Interviewer: The target is a bacterial plasmid stabilization protein: MNYAFHPEALQEYLDGVSWYAHISPRVAEAFILDAEGAIERILTHPRAWPVLEDDVRRCLLKRFPFAIYYCIEDAAITLYAVMHTSRRPGYWRSRTE

The starting binder is a nanobody, numbered sequentially along its chain: EVQLVESGGGLVQAGESLRLSCAASGSGLSIFVMGWYRQPPGKQREGVAAILSGGTAMYAESVKGRFAISKANAKNTVYLQMNSLRPEDTAVYYCKVISNLGDYWGQGTQVTVSS

Backbone model:
Amino acid sequence: MNYAFHPEALQEYLDGVSWYAHISPRVAEAFILDAEGAIERILTHPRAWPVLEDDVRRCLLKRFPFAIYYCIEDAAITLYAVMHTSRRPGYWRSRTE
Amino acid sequence: EVQLVESGGGLVQAGESLRLSCAASGSGLSIFVMGWYRQPPGKQREGVAAILSGGTAMYAESVKGRFAISKANAKNTVYLQMNSLRPEDTAVYYCKVISNLGDYWGQGTQVTVSS
Repeated sequence: MNYAFHPEALQEYLDGVSWYAHISPRVAEAFILDAEGAIERILTHPRAWPVLEDDVRRCLLKRFPFAIYYCIEDAAITLYAVMHTSRRPGYWRSRTE
Repeated sequence: EVQLVESGGGLVQAGESLRLSCAASGSGLSIFVMGWYRQPPGKQREGVAAILSGGTAMYAESVKGRFAISKANAKNTVYLQMNSLRPEDTAVYYCKVISNLGDYWGQGTQVTVSS
């Protein structure tokens, strides 16, 4: 199944990698692996998580306090946010339009 | 210290292609991510494409299927092949490197796509 990032979601992911890299190389590697695992779970079982609103679903990372928000459209997946779980929910709503 | 050398920008017509490159060098450099951001005229900078050290490529939806990111590990170099260019792709493109030595930005390369 194909996927892509909303440009702002890609920026959020890379900002997360940068944040953890400033802590240590090992933490950044663990974050990358955790995020890749989350994306793989989404691609393998795209409907495993419930729809929250407007066809948007959420997959939590296992080790890091981040969530990936995504939609399924025409057998393709768009990642709309890579969000730290302490942030206000819904800031990404305009990205689905 | 880390140095980034960018090349490949320019003026092209819609439908044409360009290839950007960015080479990183530095003593003890270990790269986690190499990628490209762009800043369209009058807009905020946005992510375009990135490639992880393990080879996984990631794309913004606006460029997927048209752009291809690749890397040459032995040279610490990333390439962005930009096909089927549109006027909306006009922007300053910035290479970014996330590494054990910190984050580094390229100087920016103008890409202009005329209709």

All structures and changes in binding here are computed predictions, not laboratory measurements.

The first round changes binder Val33 to Met in CDR1, where the valine only grazes the target's Leu14, Val17 and Ile32. What happens?

Designer: It ranks lower, so the starting design remains the parent. Methionine does rest against target Leu14, but binder Ile98 loses its contact there, binder Phe32 loses target Ala21, and binder Leu52 loses target Glu36. The longer side chain may push its neighbours out of place.

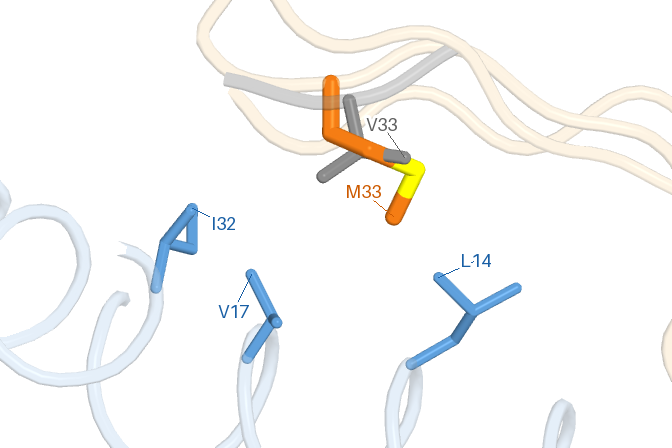
Binder Val33 to Met, with the old side chain gray, the new one orange, and target Leu14, Val17 and Ile32 blue. These views use one predicted model apiece and draw its polar contacts as dashes; some don't hold up in repeat predictions, and the text doesn't count them.

Interviewer: In CDR2, the binder's Leu52 lies against target Glu36. What about Leu52 to Thr?

Designer: The modelled interface improves, and this becomes the parent. Threonine hydrogen-bonds to Glu36 and touches target Ile32. Binder Val33 also settles against target Val17, while binder Lys64 stops packing against target Tyr3. A small side chain with a hydroxyl probably suits the carboxylate better than leucine does, and still offers a methyl to the nonpolar neighbour.

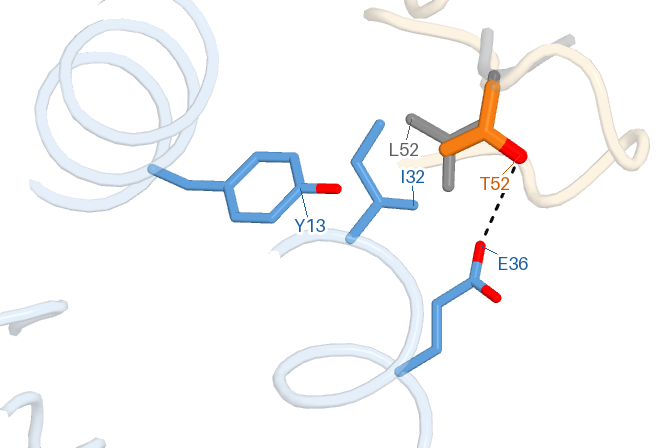
Binder Leu52 to Thr, beside target Tyr13, Ile32 and Glu36.

Interviewer: The binder's Ile98, in CDR3, covers target Leu14, Val17 and Ser18. How does Ile98 to Phe fare?

Designer: It is predicted to be neutral, and isoleucine stays. The ring meets the same residues, while binder Thr52 loses touch with target Ile32. The patch seems to accept extra bulk without rewarding it.

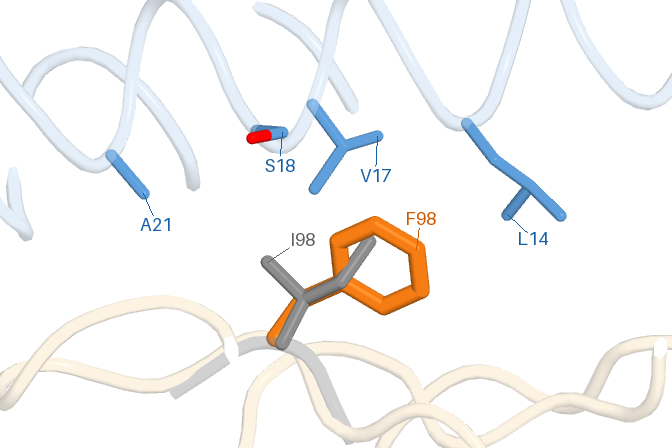
Binder Ile98 to Phe, with target Leu14, Val17, Ser18 and Ala21.

Interviewer: Also in CDR3, binder Asp103 touches and hydrogen-bonds to target Ser18. What does Asp103 to Asn do?

Designer: Predicted binding is weaker, so aspartate is kept. Asparagine still touches Ser18 but bonds to its backbone instead. Binder Asn100 gains contact with target Pro25, and binder Val33 loses target Val17. Since the two side chains are nearly the same shape, the charge or the original bonding geometry probably matters.

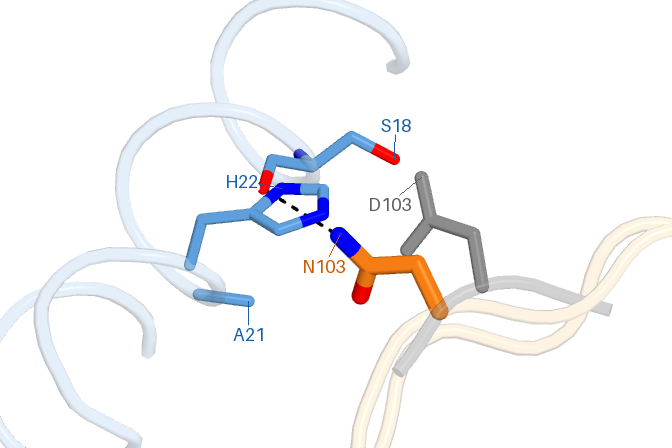
Binder Asp103 to Asn, near target Ser18, Ala21 and His22.

Interviewer: The parent's Thr52 touches target Ile32 and bonds to target Glu36. What comes of Thr52 to Lys?

Designer: That ranks lower, and threonine stays. Lysine lies against both residues and forms a salt bridge with Glu36. Hydrogen bonds also appear from binder Tyr37 to target Asp15, and between the backbones of binder Gly47 and target Pro7. However, binder Thr56 loses its bond to Glu36, and binder Val33 leaves target Val17. The salt bridge may displace a more useful arrangement.

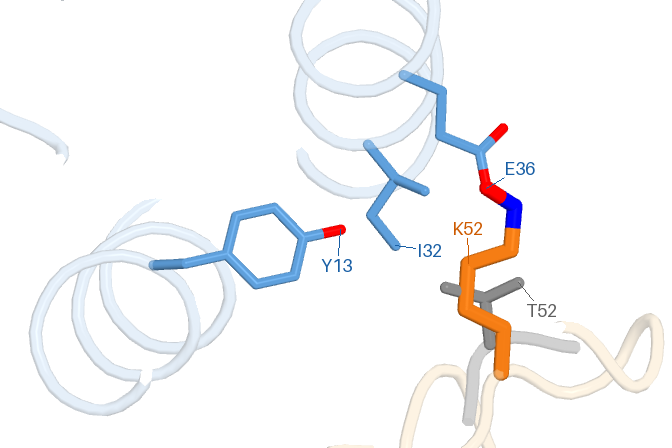
Binder Thr52 to Lys, with target Tyr13, Ile32 and Glu36.

Interviewer: And binder Thr56 to Ile? That CDR2 threonine both touches and bonds to target Glu36.

Designer: The mutation is predicted to be deleterious and is dropped. Isoleucine keeps the contact but cannot make the hydrogen bond. Although binder Met58 gains contact with target Leu10, losing a hydroxyl beside the carboxylate likely costs more.

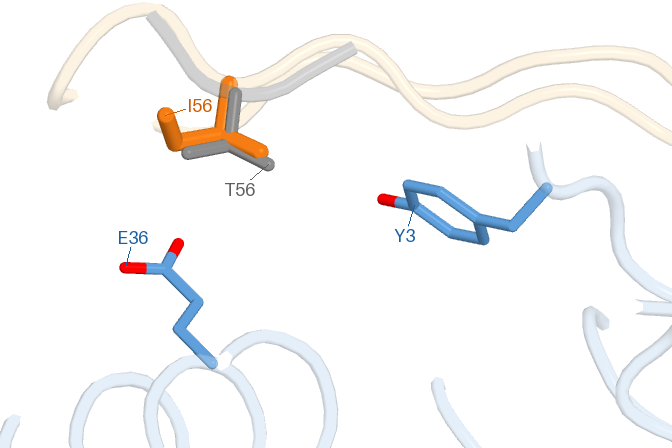
Binder Thr56 to Ile, beside target Tyr3 and Glu36.

Interviewer: Next door, binder Ala57 just brushes target Tyr3. What happens with Ala57 to Phe?

Designer: The modelled interface deteriorates, so alanine remains. The ring hardly engages Tyr3 either, and binder Met58 picks up target Leu10. These contacts don't explain the decline.

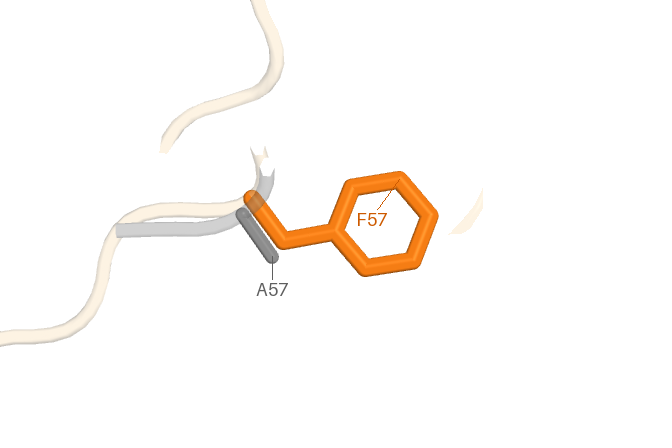
Binder Ala57 to Phe, with no target residue near enough to draw.

Interviewer: In CDR1, binder Phe32 rests on target Ala21, Pro25 and Ala28. How about Phe32 to Ile?

Designer: This design is predicted to bind far more tightly and becomes the parent, carrying Thr52 with it. Isoleucine keeps Pro25 and Ala28 but gives up Ala21. Packing also falls away between binder Val33 and target Val17, and between binder Thr52 and target Ile32. A compact, branched side chain may fit this helix surface better than a ring, though the contacts alone don't account for so large a gain.

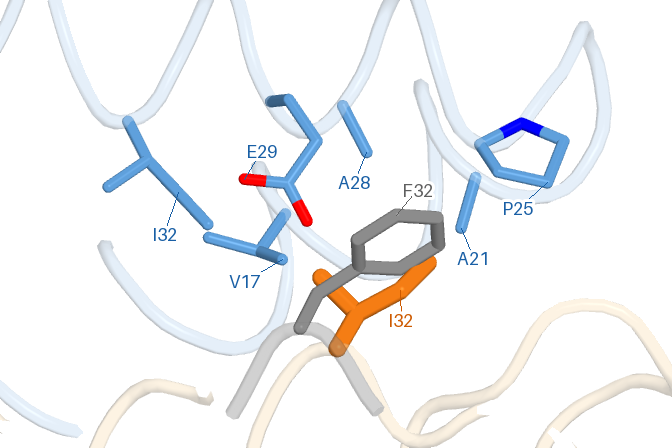
Binder Phe32 to Ile, among target Val17, Ala21, Pro25, Ala28, Glu29 and Ile32.

Interviewer: With the binder's new Ile32 on target Pro25 and Ala28, what does Ile32 to Leu do?

Designer: It ranks about the same, and isoleucine is retained. Leucine trades those partners for target Glu29. That suggests an aliphatic side chain of this size matters more than the exact contacts.

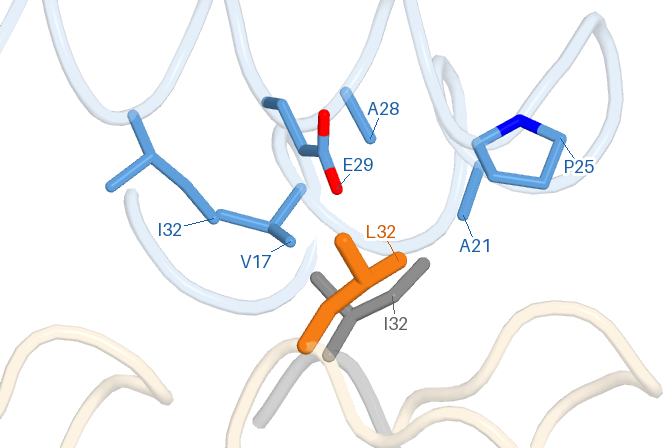
Binder Ile32 to Leu, among target Val17, Ala21, Pro25, Ala28, Glu29 and Ile32.

Interviewer: This round changes binder Ala57 to Ile, where alanine still only skims target Tyr3. What is the result?

Designer: Predicted binding is essentially unchanged, as is the parent. Isoleucine also skims Tyr3, and binder Met58 gains target Leu10. The added bulk apparently finds little to engage.

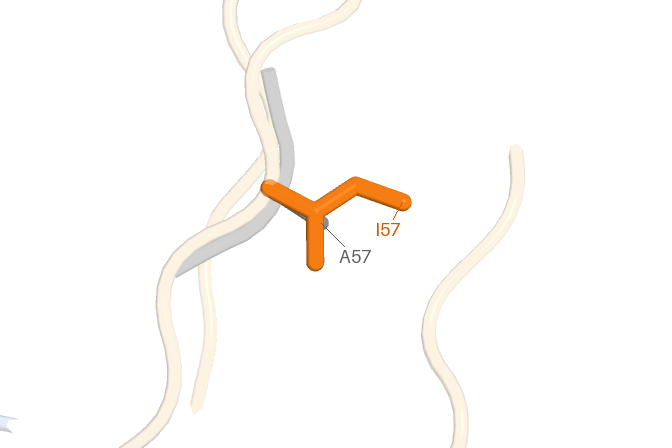
Binder Ala57 to Ile, with no target residue close enough to show.

Interviewer: Binder Ser53, in CDR2, has no consistent target contact. What about Ser53 to Tyr?

Designer: It is predicted to be neutral, so serine stays. Tyrosine finds no lasting partner either, perhaps because the position lies outside the contact surface.

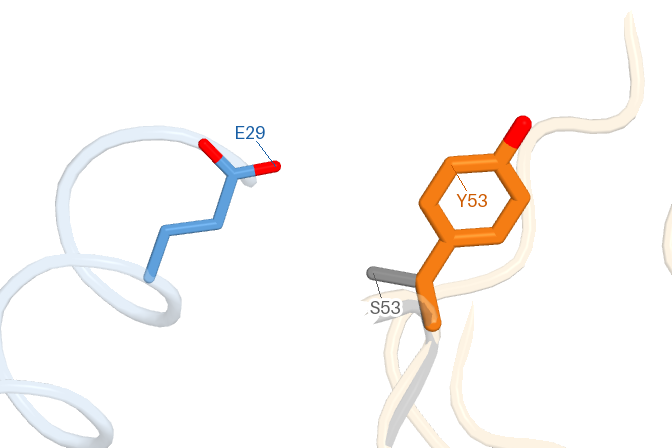
Binder Ser53 to Tyr, with target Glu29.

Interviewer: How does binder Ala57 to Val fare, given alanine's faint contact with target Tyr3?

Designer: It ranks level with the parent and isn't adopted. The Tyr3 contact stays faint, and binder Met58 again reaches target Leu10. That gain accompanies every substitution tried at position 57, yet none ranks higher, so it seems insufficient on its own.

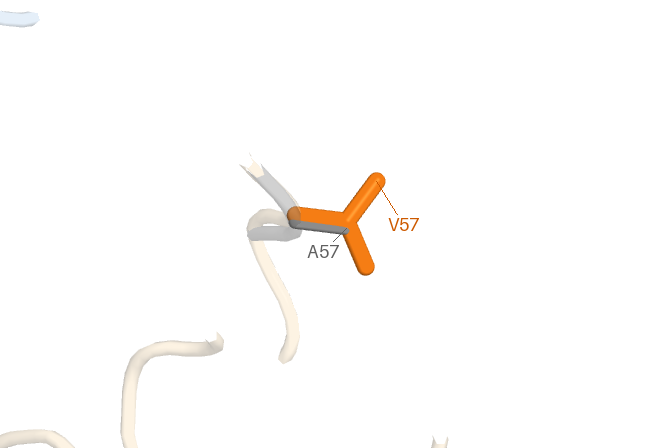
Binder Ala57 to Val, with no target residue within drawing range.

Interviewer: In CDR3, binder Ser99 lightly touches target Ala21. What follows from Ser99 to Asp?

Designer: The modelled interface is about as good as before, and serine remains. Aspartate grazes target Ala21 and His22. Binder Asp103 gains a hydrogen bond to His22 and binder Thr52 regains target Ile32, but the binder's own Ile32 loses target Ala28. These shifts may offset one another.

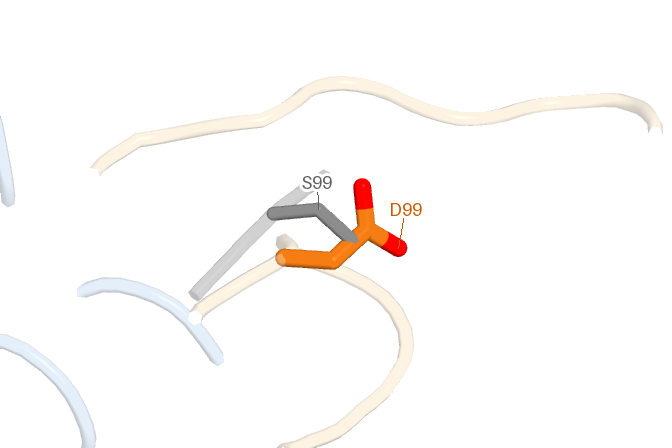
Binder Ser99 to Asp, with no target residue near enough to draw.

Interviewer: Binder Val33 sits loosely by target Leu14, Val17 and Ile32. What happens with Val33 to Asp?

Designer: Predicted binding is far weaker, and valine is kept. Aspartate makes only glancing contact with those residues and target Tyr13. The likely cost is stripping water from a charge in a largely nonpolar patch, with no positive partner to compensate. Together with the methionine result, this suggests a space for something both small and hydrophobic.

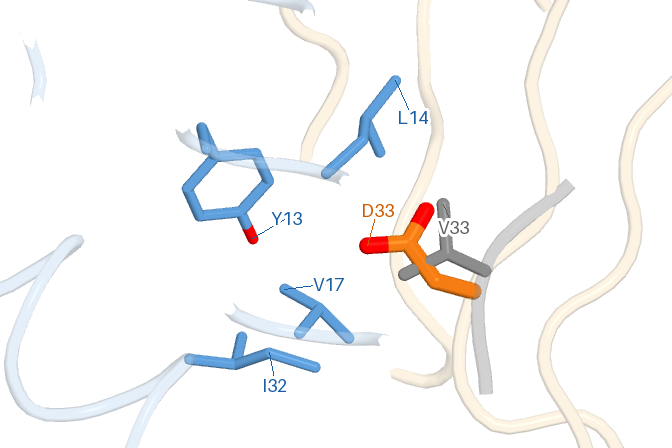
Binder Val33 to Asp, facing target Tyr13, Leu14, Val17 and Ile32.

Interviewer: What about binder Ile98 to Thr, where isoleucine spans target Leu14, Val17 and Ser18?

Designer: The ranking hardly moves, so the parent stands. Threonine lets go of Leu14 and Val17 but touches and hydrogen-bonds to Ser18. Binder Lys96 also bonds to Ser18, and binder Tyr37 to target Asp15. The polar contacts plausibly make up for the lost packing.

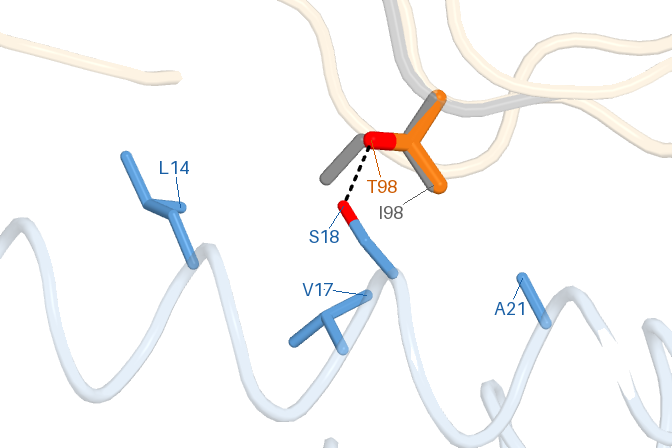
Binder Ile98 to Thr, with target Leu14, Val17, Ser18 and Ala21.

Interviewer: Binder Asn100, in CDR3, just reaches target Pro25. How does Asn100 to Tyr turn out?

Designer: The mutation is predicted to be neutral and isn't carried forward. Tyrosine lies against target Ser24 and Pro25, and the backbone of binder Gly47 bonds to target Gln11. Why these added contacts bring no benefit is unclear.

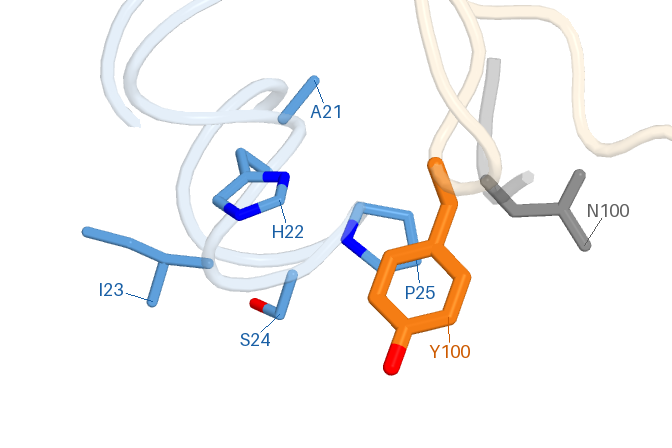
Binder Asn100 to Tyr, alongside target Ala21, His22, Ile23, Ser24 and Pro25.

Interviewer: And binder Ser53 to Val, at the serine that lacks a regular target partner?

Designer: Predicted binding stays about the same, and serine is retained. Like tyrosine, valine makes no stable contact, which suggests this side chain contributes little.

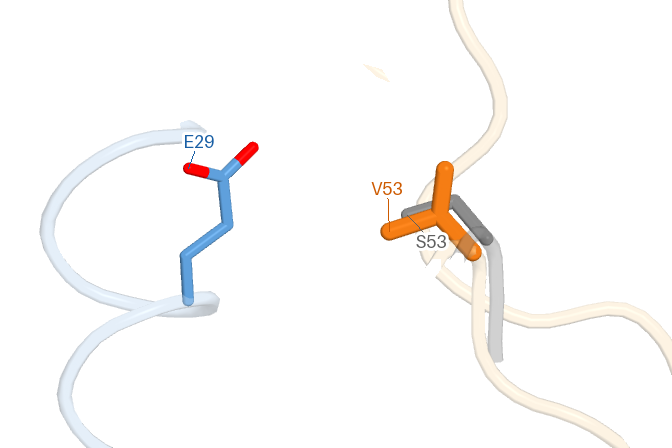
Binder Ser53 to Val, with target Glu29.

Interviewer: In CDR2, the backbone of binder Tyr59 hydrogen-bonds to that of target Phe5, on a strand. What does Tyr59 to Ile do?

Designer: It ranks alongside the parent, which keeps tyrosine. The backbone bond persists, and binder Met58 gains target Leu10. A main-chain bond presumably has no need of the ring.

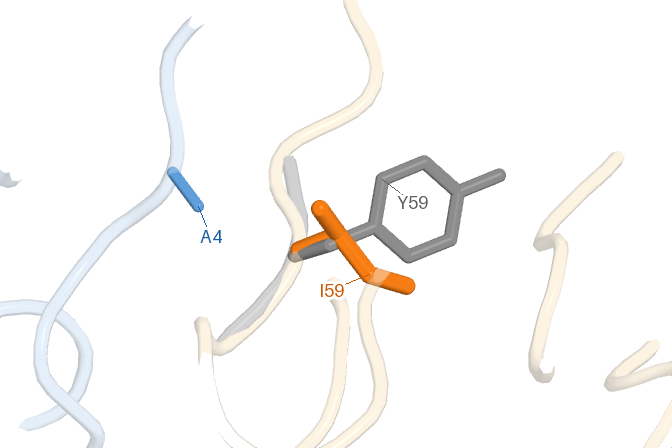
Binder Tyr59 to Ile, near target Ala4.

Interviewer: What about binder Tyr59 to Phe, at that same backbone link to target Phe5?

Designer: It is predicted to be neutral, so tyrosine stays. The bond holds and no other contact changes, so the hydroxyl appears dispensable.

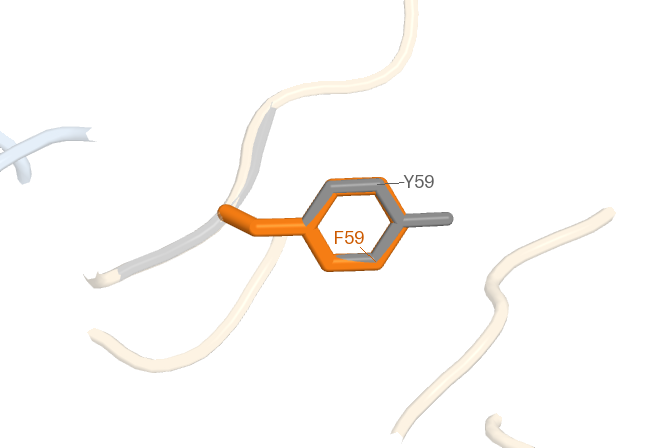
Binder Tyr59 to Phe, with no target residue close enough to show.

Interviewer: Which design ranks highest overall?

Designer: The one carrying Leu52 to Thr and Phe32 to Ile, which ranks far higher than the start and has a confidently predicted interface: EVQLVESGGGLVQAGESLRLSCAASGSGLSIIVMGWYRQPPGKQREGVAAITSGGTAMYAESVKGRFAISKANAKNTVYLQMNSLRPEDTAVYYCKVISNLGDYWGQGTQVTVSS

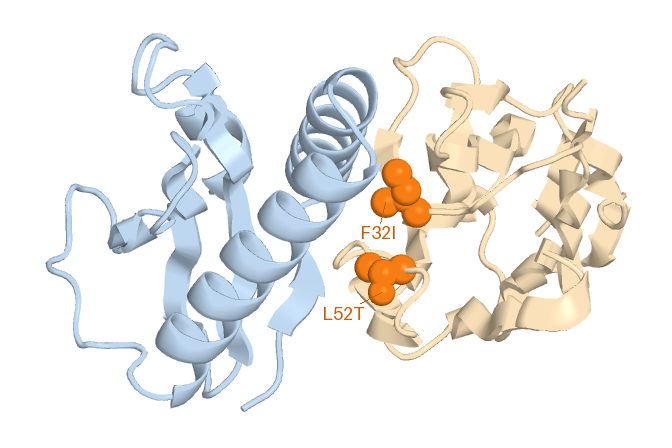
The final complex, with the target pale blue, the binder pale orange, and the changed binder side chains Ile32 and Thr52 as orange spheres.

Interviewer: What does this target want from a binder?

Designer: The predictions favor a medium-sized aliphatic residue at binder position 32, near target Pro25 and Ala28, with leucine doing about as well as isoleucine. At position 33 they favor a small hydrophobic one, valine. Near target Glu36 they prefer threonine at binder positions 52 and 56, although only Thr56 keeps a steady bond to it in the final model. Binder Asp103 is favored for bonding to target Ser18, while position 98 accepts either hydrophobic packing or a hydrogen-bonding threonine.

The rest of the modelled interface includes backbone bonds from binder Tyr59 and Glu61 to target Phe5, and from binder Gly47 to target Pro7. Binder Tyr37 and Ala50 meet target Leu14, binder Glu46 and Ala60 meet Pro7, binder Met58 meets target Phe5 and Tyr13, and binder Lys64 bonds to target Asn2 and Tyr3. Of these binder positions only 59 is varied, and it tolerates isoleucine and phenylalanine.

On the binder, the predictions argue most strongly against aspartate at 33, and also against methionine at 33, lysine at 52, isoleucine at 56, asparagine at 103, and phenylalanine at 32 or 57. The mutations tried at 53, 99 and 100 make little difference. Overall, they favor side chains that match the local size and polarity over ones that simply add contacts.